# Binder mutants against mimivirus transcription factor S-II-related protein

The target is the transcription factor S-II-related protein of Acanthamoeba polyphaga mimivirus.

Target sequence: MTTVIEFYISDKEREIVIEQLLEFFPKKKNCKDIEKGIYDFTKQYCKSDNSYLRLAQAIYIDCAKNIMFNLKDENNHTIKKIKKLIDKNKYNAYNLAFLNPEELNKDNWIKIIARKQMTEETLNQMATVEWKPCYACKNTSYHFYQLQTRSADEPMTTFYICKNCMKTYKVNN

Starting minibinder: PTEDEKIKEILKSIYKEAKANPSEEKLSEARGIYLQYRLFSSKPDEELLNEVKEFLKEFGYPFDQ

The predicted pose of the binder on its target:
Amino acid sequence: MTTVIEFYISDKEREIVIEQLLEFFPKKKNCKDIEKGIYDFTKQYCKSDNSYLRLAQAIYIDCAKNIMFNLKDENNHTIKKIKKLIDKNKYNAYNLAFLNPEELNKDNWIKIIARKQMTEETLNQMATVEWKPCYACKNTSYHFYQLQTRSADEPMTTFYICKNCMKTYKVNN
Amino acid sequence: PTEDEKIKEILKSIYKEAKANPSEEKLSEARGIYLQYRLFSSKPDEELLNEVKEFLKEFGYPFDQ
């Protein structure tokens, strides 16, 4: 017996996000466009797996929070540049929600990606590989993951995470 | 009223509706506004948050994600 859970974010929930964005963007149209991007991103993300439908509200709110967190960060020059372009109608505000975290703050993201890819849930979904013995525990079975952690002009970074002790080895290709 | 007070009053209203008639739509909306109140309020009413959270847990809504 399986109940189909539909994607649902109410109008009240959406208006709250739009009003919070007004702190950062003076034109309400831009706030609405950003929120529509958040909504559409979340809906698209939840289509990838029906189990995400129970998480839709958390994903939606986390997306909005991440955008606002980066906007409040005085050291994030990347998003300040994007905000100026949005304010001048030279960047499509809708697209802001589809930027990955490294596009929102290129300087800080490398550290965050390296740490947050260590969560147990993420590791269980990562590819595995046999590699040289871990210096700490001698295990040879690793999770393997590659990220484009810098600009597209640079080689991808490979992370090997020991399945036994979780020590991480970063290799630039 | 401040923005925090507006969200709090919306949460109270939706919570009251969900208690009276716990449909999936009303429960879902209560959860969403609970999450927003917790996220966006600088000094949220912790008693209200806990009350709404415990109510929604009775209907199987997860909060540790």

All structures and binding effects here are computed predictions, not measurements.

## 1. E3L+P62D

Binder E3, in helix 1, lies near the like-charged target E19, while loop residue P62 grazes target R54. What would you anticipate from E3L+P62D?

Predicted binding improves, and this mutant becomes the parent. L3 packs against target E19 and Q20, binder K6 gains a salt bridge to E19, and D62 makes no lasting contact. Relief of charge repulsion is a plausible reason, though neither mutation is tested alone.

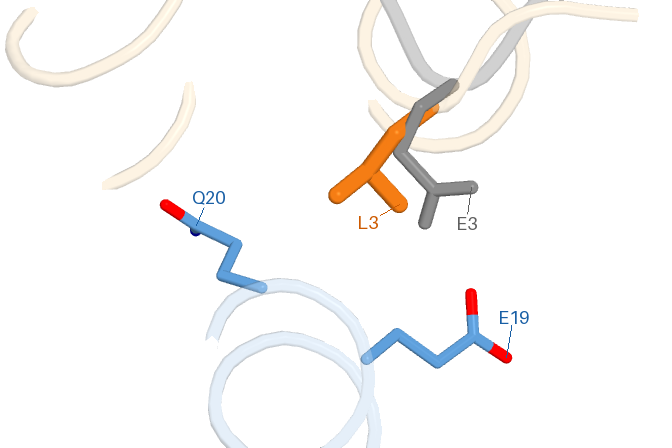
E3L beside target E19 and Q20, with the old side chain gray, the new one orange and target residues blue. These views use one predicted model apiece and draw its polar contacts as dashes; the text counts only contacts that most of the models share.

## 2. L3I+K57A+Y61I

Binder L3 rests on target E19 and Q20, K57 in helix 3 has no regular partner, and loop residue Y61 brushes target R54. Should L3I+K57A+Y61I keep, gain or lose binding?

It is likely to keep it, and the parent stays. I3 retains only target Q20, while A57 and I61 make no lasting contact. Either branched hydrophobic residue seems acceptable at position 3.

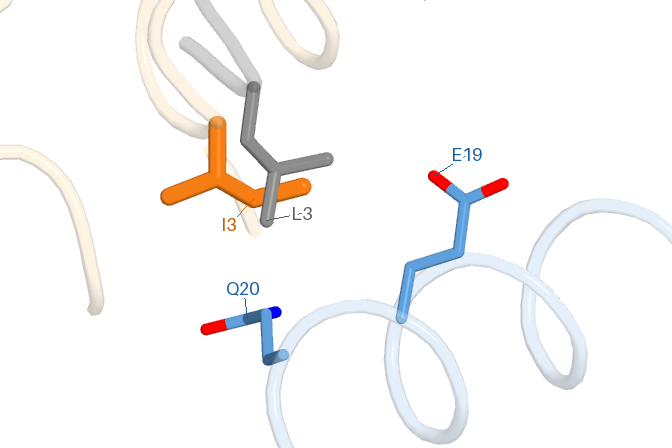
L3I beside target E19 and Q20.

## 3. I7A+E24L

Binder I7, in helix 1, packs against target I16, and E24, in helix 2, skims target T3 and I5. Is I7A+E24L stronger or weaker?

Much weaker, by prediction, with no reliable placement on the target. Alanine may be too short to cover target I16, although E24L could also contribute.

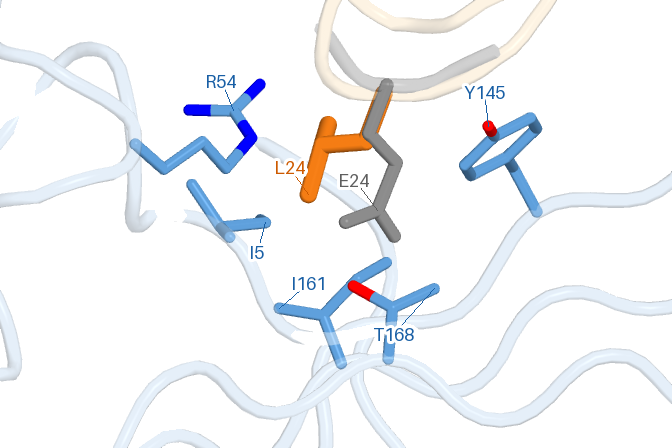
E24L, with the parent overlaid on the new pose, and target I5, R54, Y145, I161 and T168.

## 4. Q36M+L39W+Y61E

In binder helix 2, Q36 hydrogen-bonds to the target E13 backbone and touches target I16 and I61, while L39 leans on target K65. Binder Y61 grazes target R54. What might Q36M+L39W+Y61E do?

Essentially no change is predicted, so the parent stays. M36 packs against target E13, I16, Y60 and I61, W39 meets target I61 and D62, and binder E61 forms a salt bridge with target R54. Binder S28 loses a hydrogen bond to target Q57, which may offset these gains.

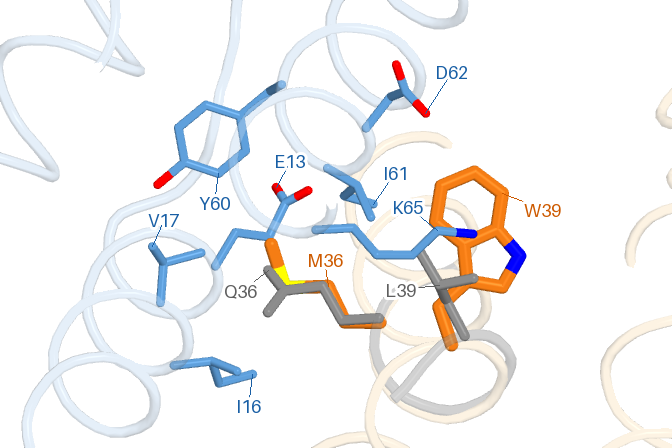
Q36M+L39W with target E13, I16, V17, Y60, I61, D62 and K65.

## 5. S28K+G32L+F59H

In binder helix 2, S28 hydrogen-bonds to target Q57, and G32 lightly touches target E13, Q57 and I61. Binder F59, in helix 3, has no regular partner. Would you expect S28K+G32L+F59H to keep, gain or lose binding?

A large loss is likely, and no convincing complex emerges. Bulky residues at 28 and 32 may stop helix 2 from approaching closely.

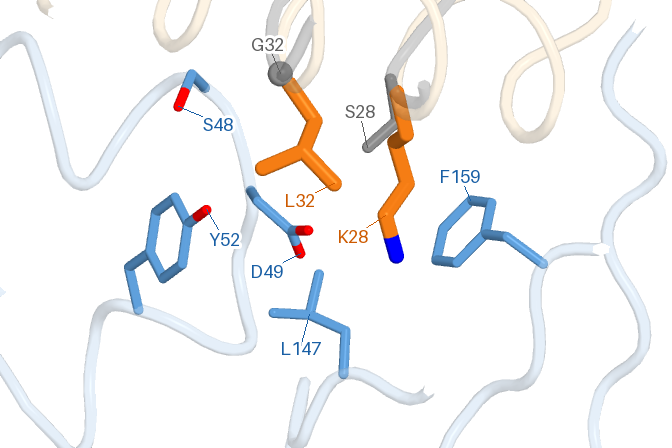
S28K+G32L, with the parent overlaid on the new pose, and target S48, D49, Y52, L147 and F159.

## 6. I33N+G60N

Binder I33, in helix 2, sits against target I16, while loop residue G60 makes no lasting contact. Which word fits I33N+G60N, stronger or weaker?

Far weaker in the model, which leaves the binder's position uncertain. A polar amide probably suits target I16 poorly, though losing the flexible loop glycine may also matter.

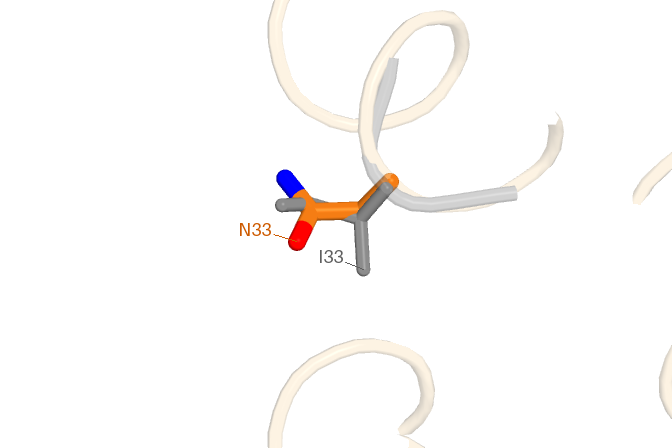
I33N, with the parent overlaid on the new pose.

## 7. F40H+Y61F

Binder F40, in helix 2, contacts target Q20, I61, K65 and M68, and binder Y61 brushes target R54. What do you anticipate from F40H+Y61F?

A decline in predicted binding. H40 keeps only target Q20, and F61 has no regular partner. The smaller, more polar histidine probably fills this largely nonpolar patch less well, though its effect is not isolated.

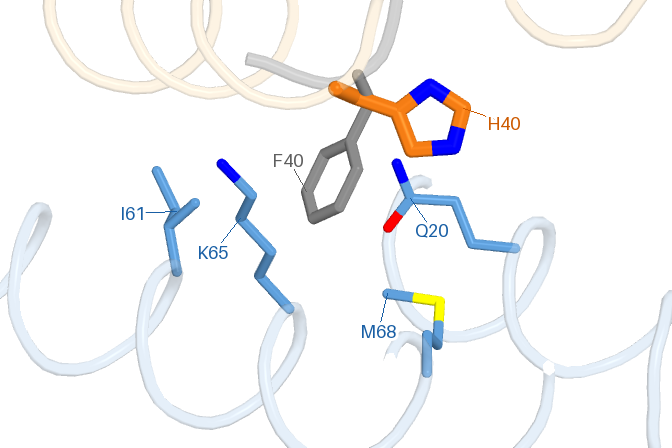
F40H with target Q20, I61, K65 and M68.

## 8. K6R+I7M+Q36M

Binder K6 pairs with target E19, and I7 touches target I16. Binder Q36 contacts target I16, I61 and the E13 backbone. Does K6R+I7M+Q36M keep, gain or lose binding?

It is likely to gain, and becomes the parent. R6 keeps the salt bridge, M7 stays on target I16, and M36 trades the hydrogen bond to target E13 for packing while retaining I16 and I61. Flexible methionines may fit this surface more snugly, but no single mutation can take the credit, and Q36M also appears in the neutral mutant 4.

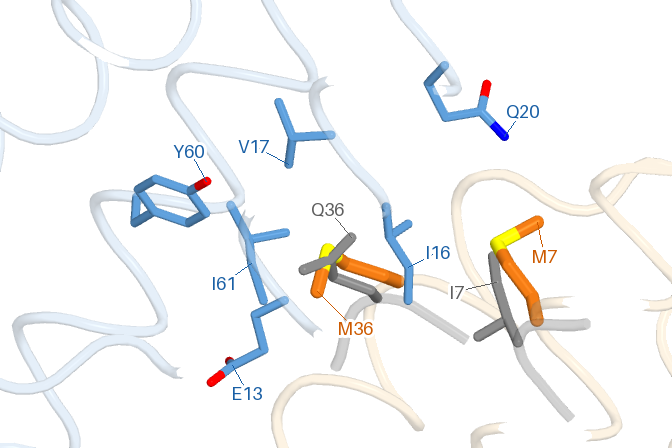
Q36M+I7M with target E13, I16, V17, Q20, Y60 and I61.

## 9. G32T

Binder G32 only skims target E13, Q57 and I61. Is G32T stronger or weaker?

Much weaker, the prediction says, with no dependable binding orientation. Glycine's slight contact probably reflects a tight space that cannot take a branched side chain, which also fits the leucine in mutant 5.

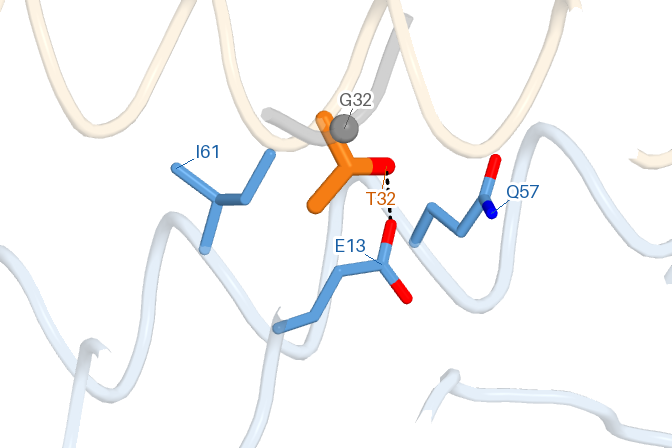
G32T with target E13, Q57 and I61.

## 10. M36S

Binder M36 lies against target E13, I16 and I61. If you tried M36S, what would you expect?

A steep decline in computed binding, without a trustworthy complex. Serine is probably too short to span a surface that both glutamine and methionine reach.

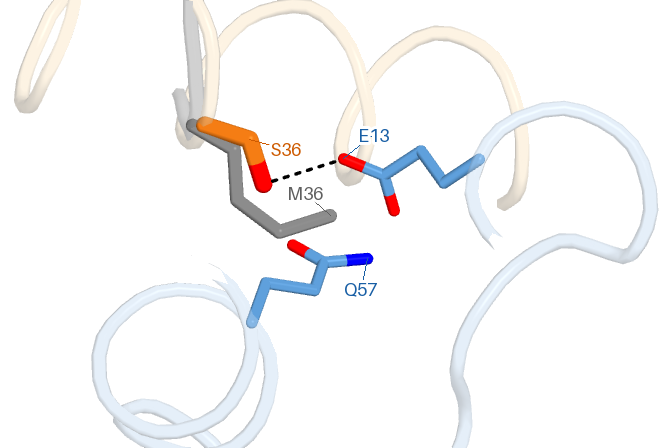
M36S, with the parent overlaid on the new pose, and target E13 and Q57.

## 11. R6K+M36K+F40R

Binder R6 pairs with target E19, M36 covers target E13, I16 and I61, and F40 meets target Q20, K65 and M68. Should R6K+M36K+F40R keep, gain or lose binding?

It is expected to lose heavily, and cannot be placed reliably. Earlier parents carry K6, so the likelier cause is putting charges at 36 and 40 against hydrophobic target residues.

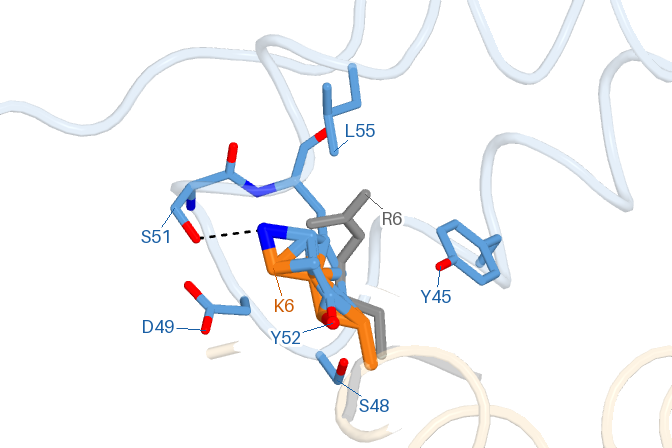
R6K, with the parent overlaid on the new pose, and target Y45, S48, D49, S51, Y52 and L55.

## 12. L3N+E29K+R31T

Binder L3 touches target E19 and Q20. In binder helix 2, E29 and R31 hydrogen-bond to target S10 and Q57, respectively. Would you call L3N+E29K+R31T stronger or weaker?

Far weaker, as modelled, with no credible bound arrangement. Lost hydrogen bonds and reduced packing could both contribute, but the mutations cannot be separated.

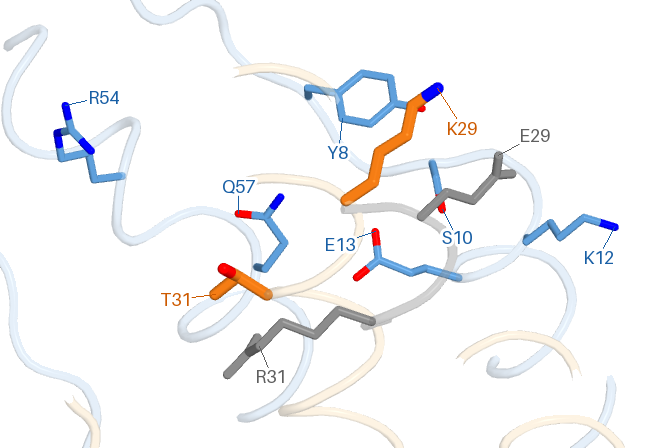
E29K+R31T with target Y8, S10, K12, E13, R54 and Q57.

## 13. I33L+M36K

Binder I33 packs against target K12, E13 and I16, and binder M36 against target E13, I16 and I61. What outcome do you foresee for I33L+M36K?

A sharp predicted decline, with no well-defined complex. Burying lysine's charge is the likely problem, as in mutant 11, although leucine's different shape may play a part.

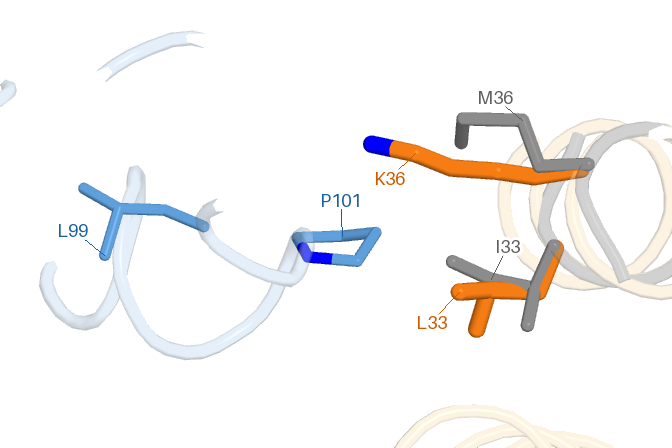
I33L+M36K, with the parent overlaid on the new pose, and target L99 and P101.

## 14. S13E

Binder S13, in helix 1, has no regular target partner. Is S13E expected to keep, gain or lose binding?

A gain is predicted, making this the parent. Binder E13 forms a salt bridge with target K12, and the backbone of binder G60 gains a hydrogen bond to target R54. Glutamate's reach and complementary charge probably explain the benefit.

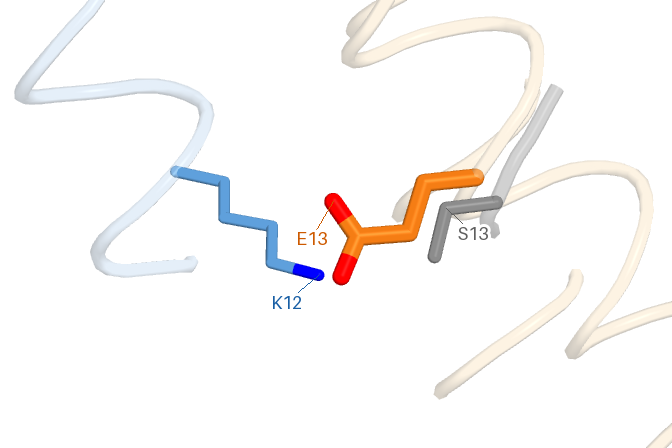
S13E beside target K12.

## 15. A20E

Binder A20, in helix 1, makes no lasting target contact. Is A20E stronger or weaker?

Neither: predicted binding is about equal, and the parent stays. Some packing appears elsewhere, but E20 finds no partner, apparently lying too far from the target.

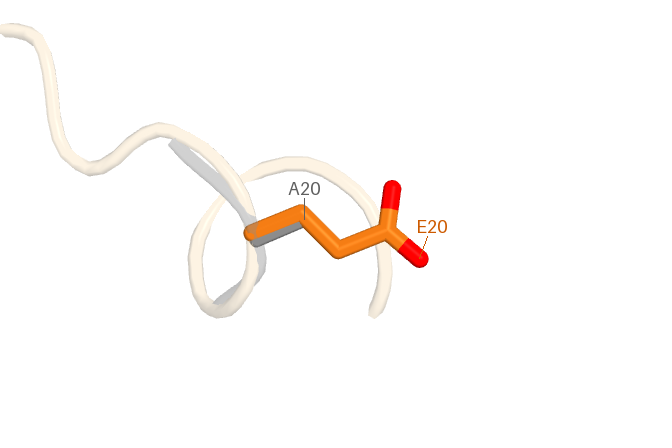
A20E, with the parent overlaid on the new pose.

## 16. I14A

Binder I14, in helix 1, touches target K12 in the starting design but has no persistent contact in the parent. What would you anticipate from I14A?

An improvement in predicted binding, and the mutation is kept. A14 just grazes target K12, and binder M7 gains packing against target Q20. A smaller residue may let helix 1 settle better, but the contacts do not clearly explain the result.

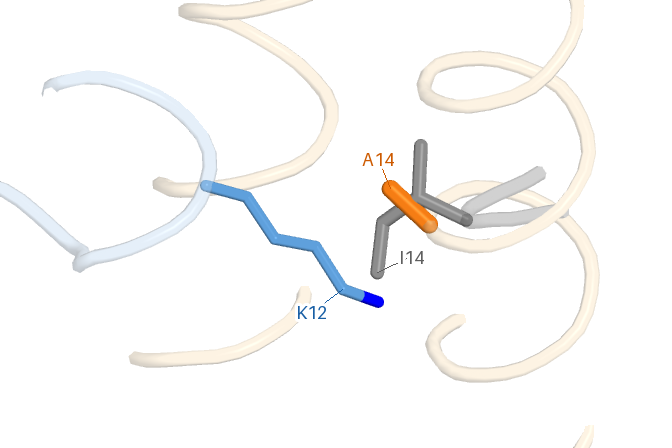
I14A beside target K12.

## The resulting design

Mutant 16 is the best overall and is predicted to bind far better than the start. It carries E3L+K6R+I7M+S13E+I14A+Q36M+P62D.

Final sequence: PTLDERMKEILKEAYKEAKANPSEEKLSEARGIYLMYRLFSSKPDEELLNEVKEFLKEFGYDFDQ

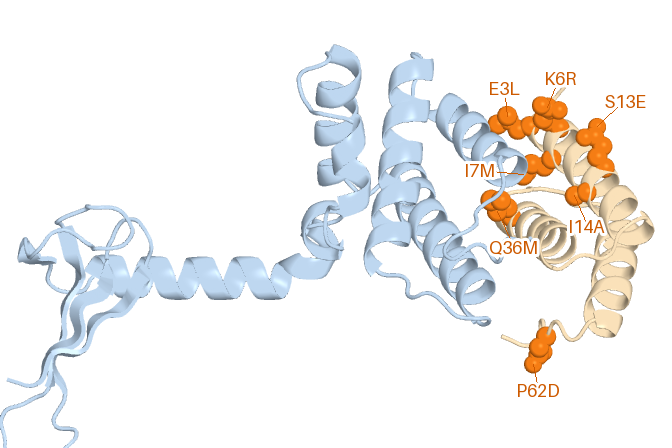
The whole final complex, with the target pale blue, the binder pale orange and side chains that differ from the start as orange spheres.

## What this target wants

The predictions favor hydrophobic cover over target I16 and I61, supplied by binder M7, I10, I33, L35 and M36, with F40 against target A64 and M68. Binder position 36 appears to need a long, uncharged side chain, position 40 a large nonpolar one, and position 32 the smallness of glycine.

Around this core, the favored designs keep hydrogen bonds from binder S28 and R31 to target Q57, and from binder E29 to target S10. Binder helix 1 does best with a hydrophobic residue at 3, a positive one at 6 facing target E15 and E19, alanine at 14, and negative charge near target K12. Binder E13 bridges to K12 when introduced, although binder E17 does so in the final model.

The predictions argue against bulk at binder position 32 and a short side chain at 36. Less certainly, because the evidence comes from combined mutations, they discourage an acid at 3, alanine at 7, lysine at 36, polar residues at 33 or 40, and replacing the hydrogen-bonding residues at 28, 29 and 31.